Researcher: An exposed strand edge offers backbone hydrogen bonds, but water satisfies those too, so a binder must also suit the oily and charged side chains nearby. That is the problem on this MaoC family dehydratase from a Chloroflexota bacterium.

The target is MVDPAHKGKTFDPITYTFDRNKRDEFLIAIGESSPAYLQEGAPLPPTIITVVSFWGGEGLESALQQIGVDIWSVLHAEQEYEFHEPFYVGDTITGRTHVADIYERKGRSGELTFVIFETAFANQHGSPVVTGRSTIVVRGG

The starting minibinder is MRLDFSKGRPRLRVRLLSVRRRRDRVIGRFRVTVTYASGEVVTATATAVVPVDEDDEAEARVFFPPSVLIRLRGRSLSLLPR

Here is the predicted structure of the unmutated complex.
């Protein structure tokens, strides 16, 4: 059972500076052939933000451990992103995650606990570029 | 898949549909939904393939892998396996 007192808990920020090499690797990996992303001054493909997510390194596993979630108890997961502004090669993006909510619902197989993580992504000037929201559903216990 | 900011601020949602282990890899399937401020909604499925060494915990790491978005494609939203 996840302790609802973890609501509001913050985690160490994750920071990443984007360069052309990472852009090129990402474009190849997603099969993007359009030259538009290669033009001078072009924005980065927005989904590259996943590089900064708490998925990077041991961020998610550490976050789950800190709130007492056994990763094997996770039944369902969802990730949402809201894109506010474009960002570019040379930008340094910082993601700051907190536990936005913890609540329970009665499921067919017993109680389910919902944990909502929210990440604010901002550039080096403090301007918000993306808001991320991760929903994790776990078995009671 | 390419997000079009000219249609208003987009919202991207990635939902895990299933996870399956095959020998030395874990395969996750995802539903990807883009919703624009205009009300336009675009939906596709995506597949992520994550190599595993011998650690059963690799299945849990599939839930939000960066690779799920690596397999997304431009405007067609038809996803191609690697």
């Amino acid at each position: 059972m996840v302790d609802p007192a973890h609501k509001g808990k913050t985690f160490d920020p994750i920071t990443y500076t984007f360069d052309r090499n990472k852009r090129d690797e990402f474009l190849i990996a997603i099969g993007e052939s359009s030259p538009a992303y290669l033009q001078e001054g072009a924005p980065l493909p927005p989904t590259i933000i996943t590089v900064v997510s708490f998925w990077g390194g041991e961020g998610l596993e550490s976050a789950l451990q800190q709130i007492g979630v056994d990763i094997w108890s996770v039944l369902h997961a969802e990730q949402e992103y809201e894109f506010h502004e474009p960002f570019y090669v040379g930008d340094t993006i910082t993601g700051r995650t907190h536990v936005a909510d913890i609540y329970e619902r009665k499921g067919r197989s017993g109680e389910l606990t919902f944990v909502i993580f929210e990440t604010a992504f901002a550039n080096q000037h403090g301007s918000p570029v993306v808001t991320g929201r991760s929903t994790i559903v776990v078995r009671g216990g | 898949m390419r997000l079009d900011f000219s249609k208003g601020r987009p919202r991207l949602r990635v939902r895990l549909l299933s996870v399956r282990r095959r020998r030395d890899r874990v395969i996750g399937r995802f539903r990807v939904t883009v919703t624009y401020a205009s009300g336009e909604v675009v939906t596709a499925t995506a597949t992520a393939v994550v190599p595993v060494d011998e650690d059963d915990e690799a299945e849990a790491r599939v839930f939000f892998p960066p690779s799920v978005l690596i397999r997304l494609r431009g405007r067609s939203l038809s996803l191609l396996p690697r």

Modeller: All structures and outcomes here are computed by comparing predicted interfaces, not measured. Initially, the binder's first strand pairs with target Gln79, Tyr81 and Phe83. Edited residues are always the binder's, and the residues they contact are the target's.

Researcher: The first step changes arginine 13 to glutamine and glutamate 57 to aspartate. Strand residue Arg13 salt-bridges Glu78 and Glu80; helical Glu57 has no steady partner. Is predicted binding worse or better?

Modeller: Worse, so the start remains the incumbent. No reliable pose emerges. Losing the charge that complements those glutamates may be responsible, though neither edit is isolated.

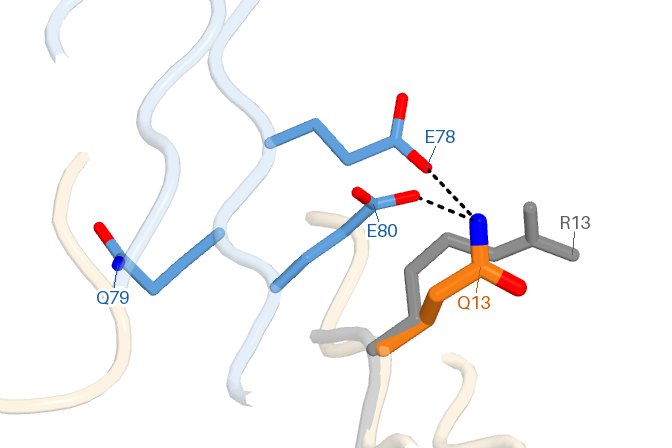
Arginine 13 to glutamine near target Glu78 and Glu80, with the old side chain gray, the new orange and the target blue. Throughout, dashed lines are the polar contacts of just the one model drawn; the text counts only contacts that most of the models share.

Researcher: Take leucine 3 to glutamine and leucine 12 to isoleucine. Loop residue Leu3 touches Pro46 and Phe83; strand residue Leu12 touches Tyr81 and Phe83. Would these hurt the modelled grip?

Modeller: No, it should hold steady, and the incumbent stays. The pose shifts and Gln3 loses contact. Ile12 keeps Phe83 and the backbone bond to Tyr81, perhaps preserving enough of the pairing.

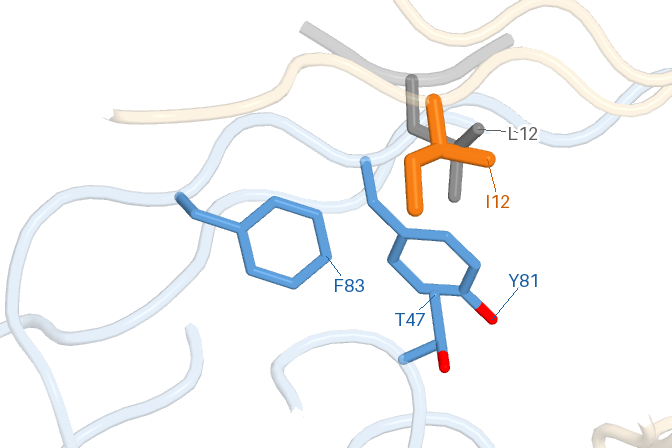
Leucine 12 to isoleucine near target Tyr81 and Phe83.

Researcher: Helical Pro65 has no steady contact. With proline 65 to methionine, do we lose predicted affinity?

Modeller: No, we gain a great deal, making this the incumbent. Met65 has no steady partner in this model either, but the pose shifts: binder Leu16 reaches Leu75 and Ala77, and binder Arg61 reaches Trp72. Proline lacks the amide hydrogen that helices use, so replacing it may let the helix settle differently.

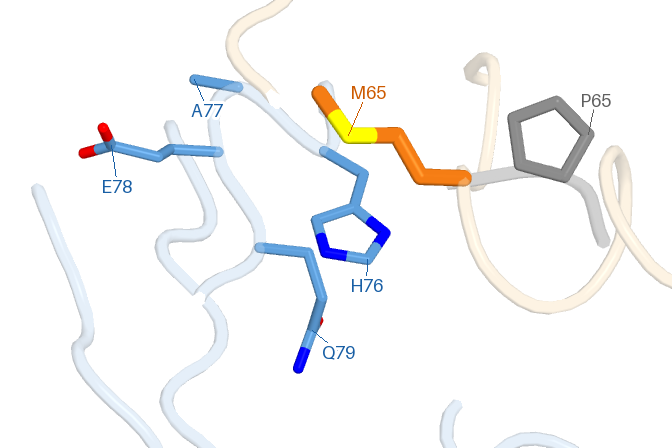
Proline 65 to methionine near target His76 to Gln79, with the old binder overlaid on the new pose.

Researcher: Consider the loop edits phenylalanine 5 to tryptophan and arginine 73 to glutamate. Phe5 touches Pro46 and Phe83; Arg73 has no steady partner. Is this predicted to improve on the incumbent?

Modeller: Yes, and both carry forward. In a shifted pose, Trp5 spans Phe83 through Pro86, while Glu73 touches Pro45 and hydrogen-bonds to Thr47's side chain and backbone. Either the broader ring or the new bonds could explain the gain.

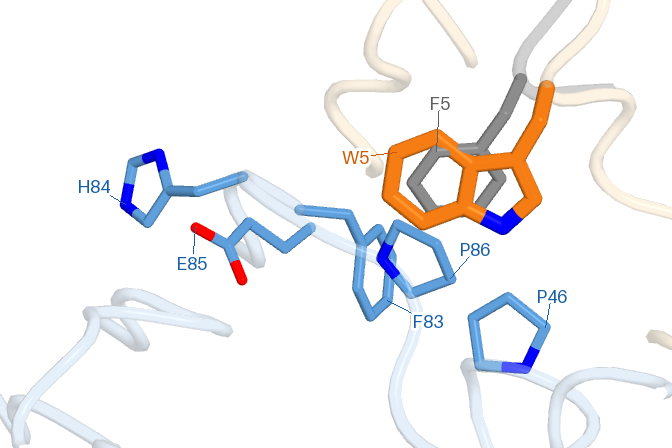
Phenylalanine 5 to tryptophan near target Pro46 and Phe83 to Pro86.

Researcher: Helical Pro66 now touches Phe54, and loop residue Arg75 makes a backbone bond with Ile30. How would you classify proline 66 to threonine with arginine 75 to proline?

Modeller: Affinity-enhancing in the prediction, so both join the incumbent. Thr66 only grazes Thr50 and Trp55, Pro75 rests on Gly31, and binder Val62 and Phe63 gain Trp72. Possibly the helix benefits from losing another proline, or the loop from stiffening.

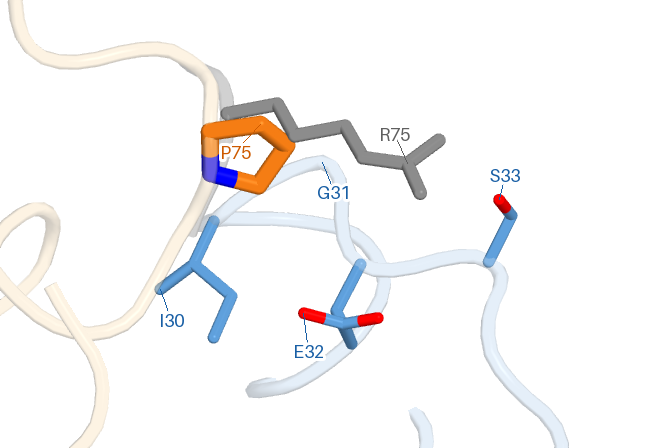
Arginine 75 to proline near target Ile30 and Gly31.

Researcher: In the helix, Ala58 grazes Trp72 and Glu59 lies against it. Would alanine 58 to arginine with glutamate 59 to phenylalanine hurt sticking?

Modeller: Likely no real effect in the model, so neither is kept. Both new side chains touch Trp72, but the helix already covers that ring and may have little to gain.

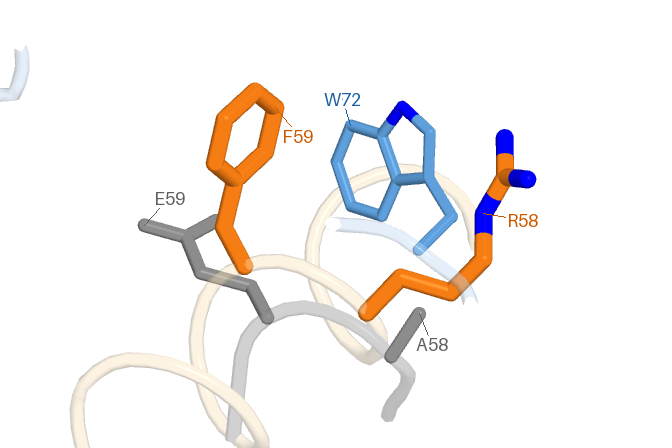
Alanine 58 to arginine and glutamate 59 to phenylalanine beside target Trp72.

Researcher: Strand residue Arg11 touches Glu82 and salt-bridges Glu80; Glu73 hydrogen-bonds to Thr47. Is predicted binding worse or better with arginine 11 to tyrosine and glutamate 73 to phenylalanine?

Modeller: Worse; the incumbent stands. Tyr11 hydrogen-bonds to Glu80 without pairing charges, Phe73 touches Thr47 without bonding, and binder Ile70 loses Phe26 and Thr50. The rings probably replace these polar interactions poorly.

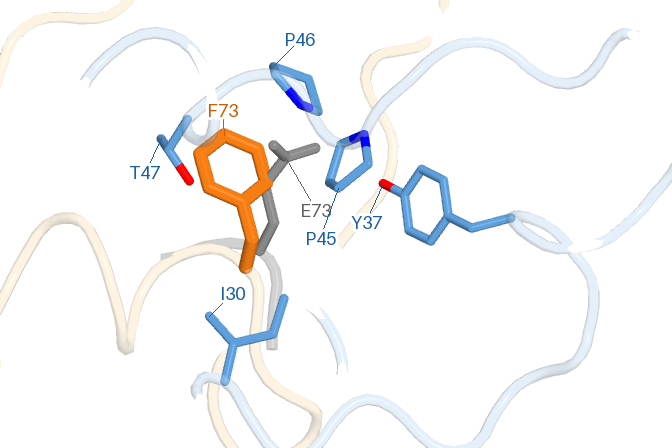
Glutamate 73 to phenylalanine near target Pro45 and Thr47.

Researcher: Ala58 skims Trp72, and loop residue Ser76 hydrogen-bonds to Ile30's backbone. Would alanine 58 to arginine with serine 76 to glutamine hurt the grip?

Modeller: No, predicted binding holds steady, and neither is adopted. Arg58 meets Trp72, while Gln76 trades the bond for contact with Gly31, perhaps an even exchange.

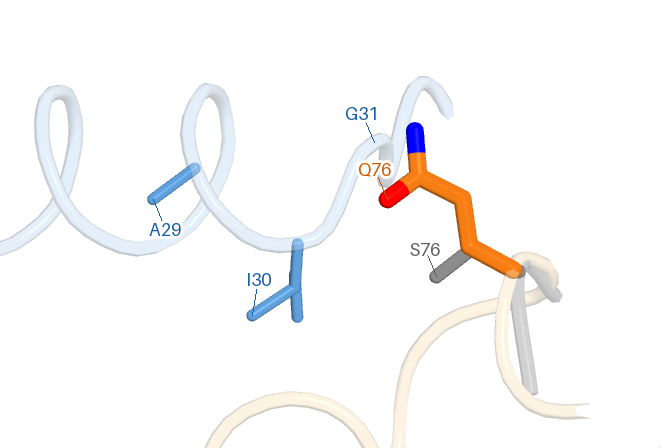
Serine 76 to glutamine near target Ile30 and Gly31.

Researcher: With alanine 58 to arginine alone, at that glancing Trp72 contact, do we lose affinity?

Modeller: No, predicted affinity is kept, as is the incumbent. Arginine lies against the ring, so extra contact here seems to add little by itself.

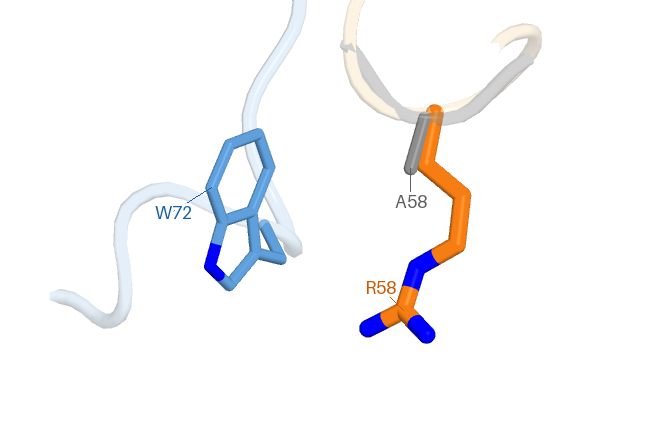
Alanine 58 to arginine beside target Trp72.

Researcher: Ala58 brushes Trp72 and Pro75 rests on Gly31. Is alanine 58 to leucine with proline 75 to glutamine a predicted improvement?

Modeller: No, a step backward, and both are dropped. Leu58 reaches Ile71 and Trp72, but binder Glu59 and Val62 lose Trp72, and Gln75 only skims Ile30. Leucine may displace its neighbours, or the loop may loosen.

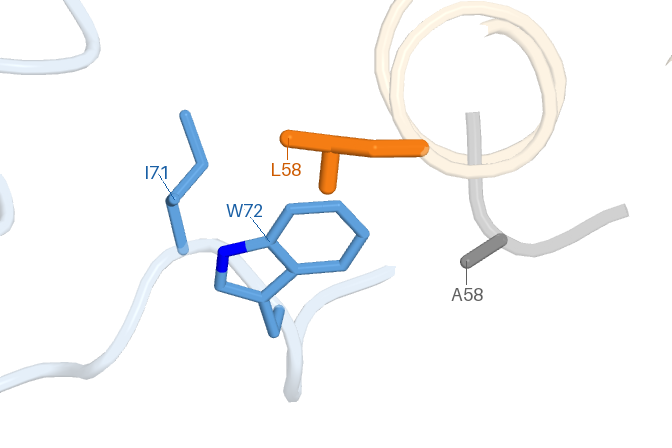
Alanine 58 to leucine near target Ile71 and Trp72.

Researcher: Leu3 touches Pro46 and Phe83, and Ala58 grazes Trp72. Classify leucine 3 to isoleucine with alanine 58 to arginine.

Modeller: Neutral in the prediction, leaving the incumbent in place. Arg58 again meets Trp72, and Ile3 keeps both partners, as suits a similarly oily side chain.

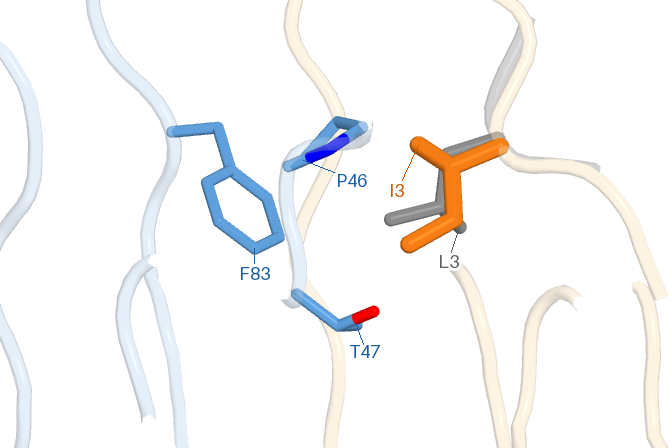
Leucine 3 to isoleucine near target Pro46 and Phe83.

Researcher: In the helix, Arg61 touches Leu75 and bonds backbone to backbone with His76, near the like-charged Arg139. Leu69 contacts Thr50, Gln79 and Tyr81. Would arginine 61 to alanine with leucine 69 to valine hurt sticking?

Modeller: Yes, it is predicted to hurt, so neither stays. Ala61 hardly reaches Leu75, Val69 swaps Gln79 for Thr47, and binder Val62 and Phe63 lose Trp72. Shorter side chains may seat the helix less well.

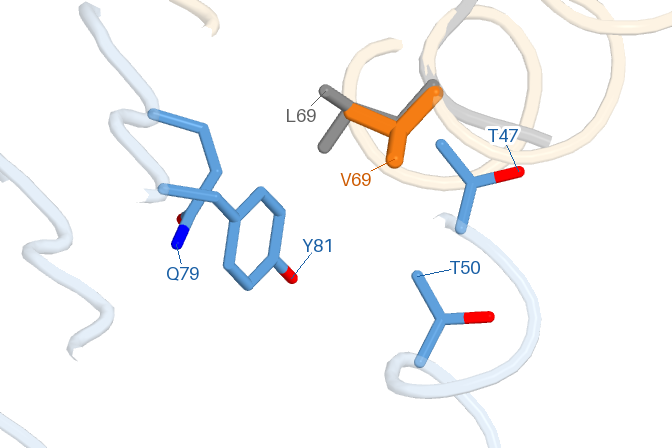
Leucine 69 to valine near target Thr47, Thr50, Gln79 and Tyr81.

Researcher: Strand residue Val14 pairs with Gln79's backbone, and Leu69 sits against Thr50, Gln79 and Tyr81. Is predicted binding worse or better with valine 14 to tyrosine and leucine 69 to phenylalanine?

Modeller: Far worse; both are discarded. Tyr14 keeps the pairing and touches Gln79, but Phe69 leaves Thr50 and Tyr81 for His76. Binder Met65 also loses Glu78 and Gln79, which it touches in the incumbent. The added rings may crowd the helix out of position.

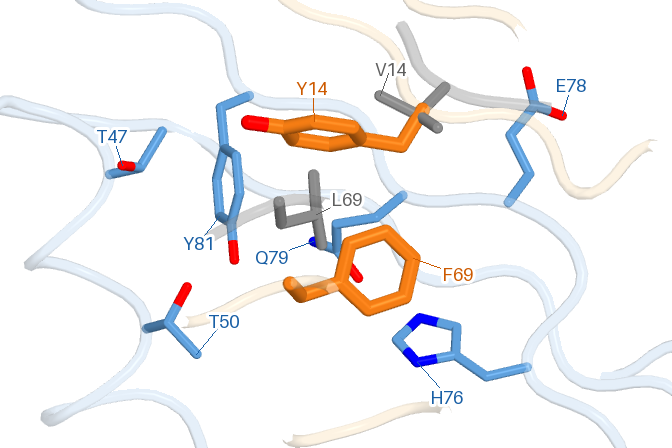
Valine 14 to tyrosine and leucine 69 to phenylalanine near target His76, Gln79 and Tyr81.

Researcher: Trp5 now covers Pro46 and Phe83 through Pro86, and Glu59 touches Trp72. Would tryptophan 5 to arginine with glutamate 59 to alanine hurt the modelled grip?

Modeller: Yes, severely, so the incumbent stays. Arg5 retains only Pro46 and Pro86. Ala59 still touches Trp72, though binder Val62 and Phe63 let go. I suspect the missing aromatic surface, but the alanine may contribute.

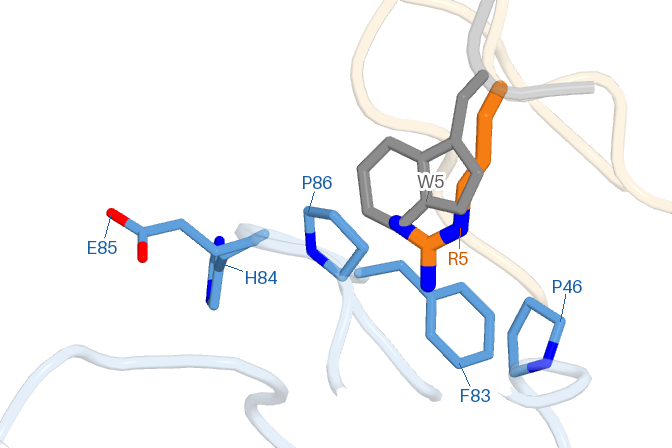
Tryptophan 5 to arginine near target Pro46 and Phe83 to Pro86.

Researcher: Helical Ile70 touches Phe26, Thr50 and Val51. With isoleucine 70 to glutamine, do we lose affinity?

Modeller: No, predicted affinity is about equal, and isoleucine stays. Gln70 loses Val51 but keeps the others and hydrogen-bonds to Thr50, which may compensate.

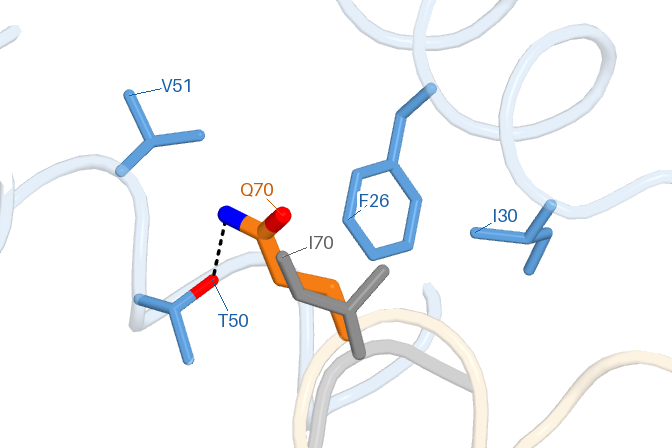
Isoleucine 70 to glutamine near target Phe26, Thr50 and Val51.

Researcher: Loop residue Arg2 salt-bridges Glu32 and hydrogen-bonds to Tyr37; Leu69 contacts Thr50, Gln79 and Tyr81. Is arginine 2 to lysine with leucine 69 to aspartate a predicted improvement?

Modeller: No, a large step backward, and neither is kept. Lys2 holds only the salt bridge, Asp69 has no steady contact, and other helix contacts disappear. A carboxylate is costly to strip of water, so it probably fits leucine's site poorly.

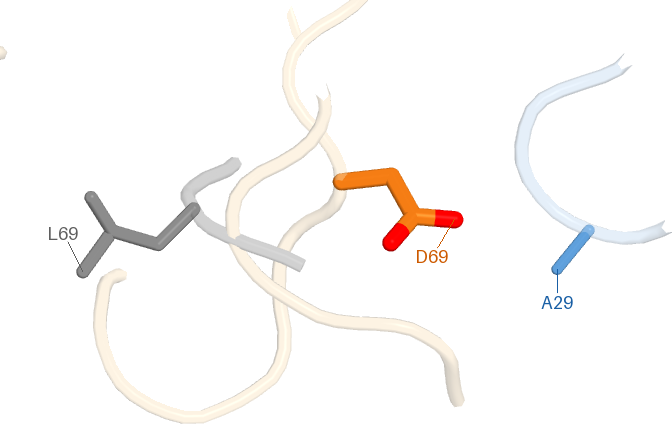
Leucine 69 to aspartate with target Ala29, the old binder overlaid on the new pose.

Researcher: Glu59 touches Trp72, and Ser76 bonds to Ile30's backbone. Classify glutamate 59 to phenylalanine with serine 76 to glutamine.

Modeller: Predicted neutral, so the incumbent stands. Phe59 keeps Trp72, while Gln76 only brushes Ile30 and Gly31. Both positions seem tolerant.

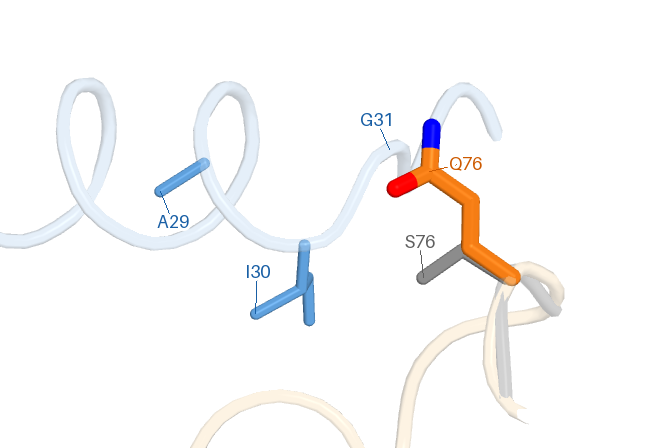
Serine 76 to glutamine near target Ala29, Ile30 and Gly31.

Researcher: Would serine 76 to glutamine alone, at that Ile30 bond, hurt sticking?

Modeller: Likely no real effect in the model, and serine stays. Gln76 rests on Gly31 instead, suggesting the bond is replaceable.

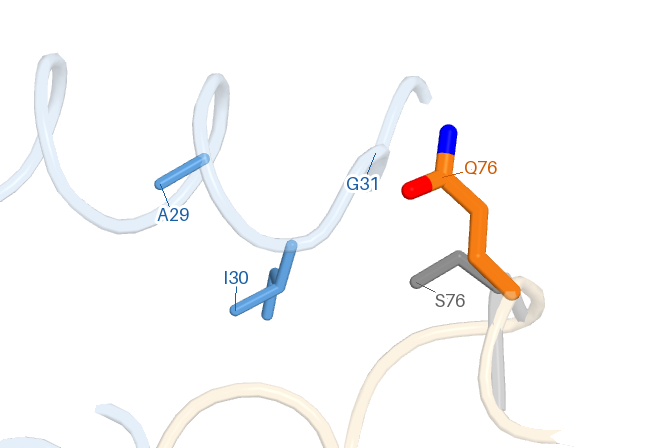
Serine 76 to glutamine beside target Ile30 and Gly31.

Researcher: Which design is best overall?

Modeller: The incumbent from the fifth step, carrying Trp5, Met65, Thr66, Glu73 and Pro75. It has a confident modelled interface and is predicted to bind far better than the start.

Its sequence is MRLDWSKGRPRLRVRLLSVRRRRDRVIGRFRVTVTYASGEVVTATATAVVPVDEDDEAEARVFFMTSVLIRLEGPSLSLLPR

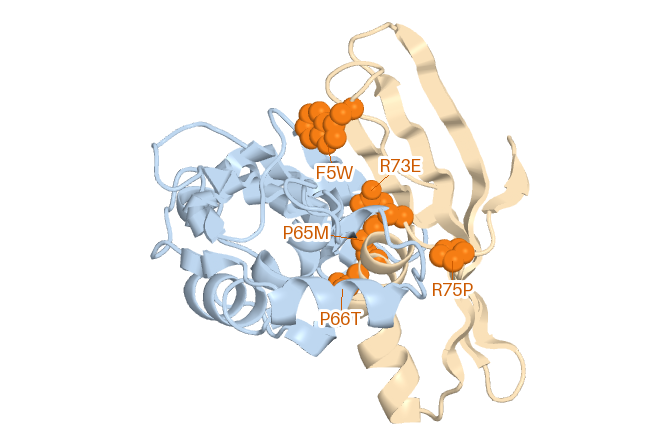
The final complex, with the target pale blue, the binder pale orange and the changed side chains as orange spheres.

Researcher: What does this target want from a binder?

Modeller: The predictions favor a strand paired along target Ala77 to Phe83, with binder Arg11 and Arg13 facing its glutamates. Beside it, they favor a helix with methionine rather than proline at binder position 65, the clearest isolated gain, and Val62 and Phe63 against target Trp72.

Paired edits suggest a broad aromatic at binder position 5 over target Phe83 to Pro86, a hydrogen-bond acceptor at 73 for target Thr47, and a leucine-sized hydrophobe at 69 against target Thr50 and Tyr81. Binder positions 58, 70 and 76 tolerate the polar replacements tried, without gain.

The predictions argue against removing the strand's positive charges, replacing Trp5 with arginine, or making Leu69 smaller, aromatic or acidic, though each of those edits comes with a partner that may share the blame.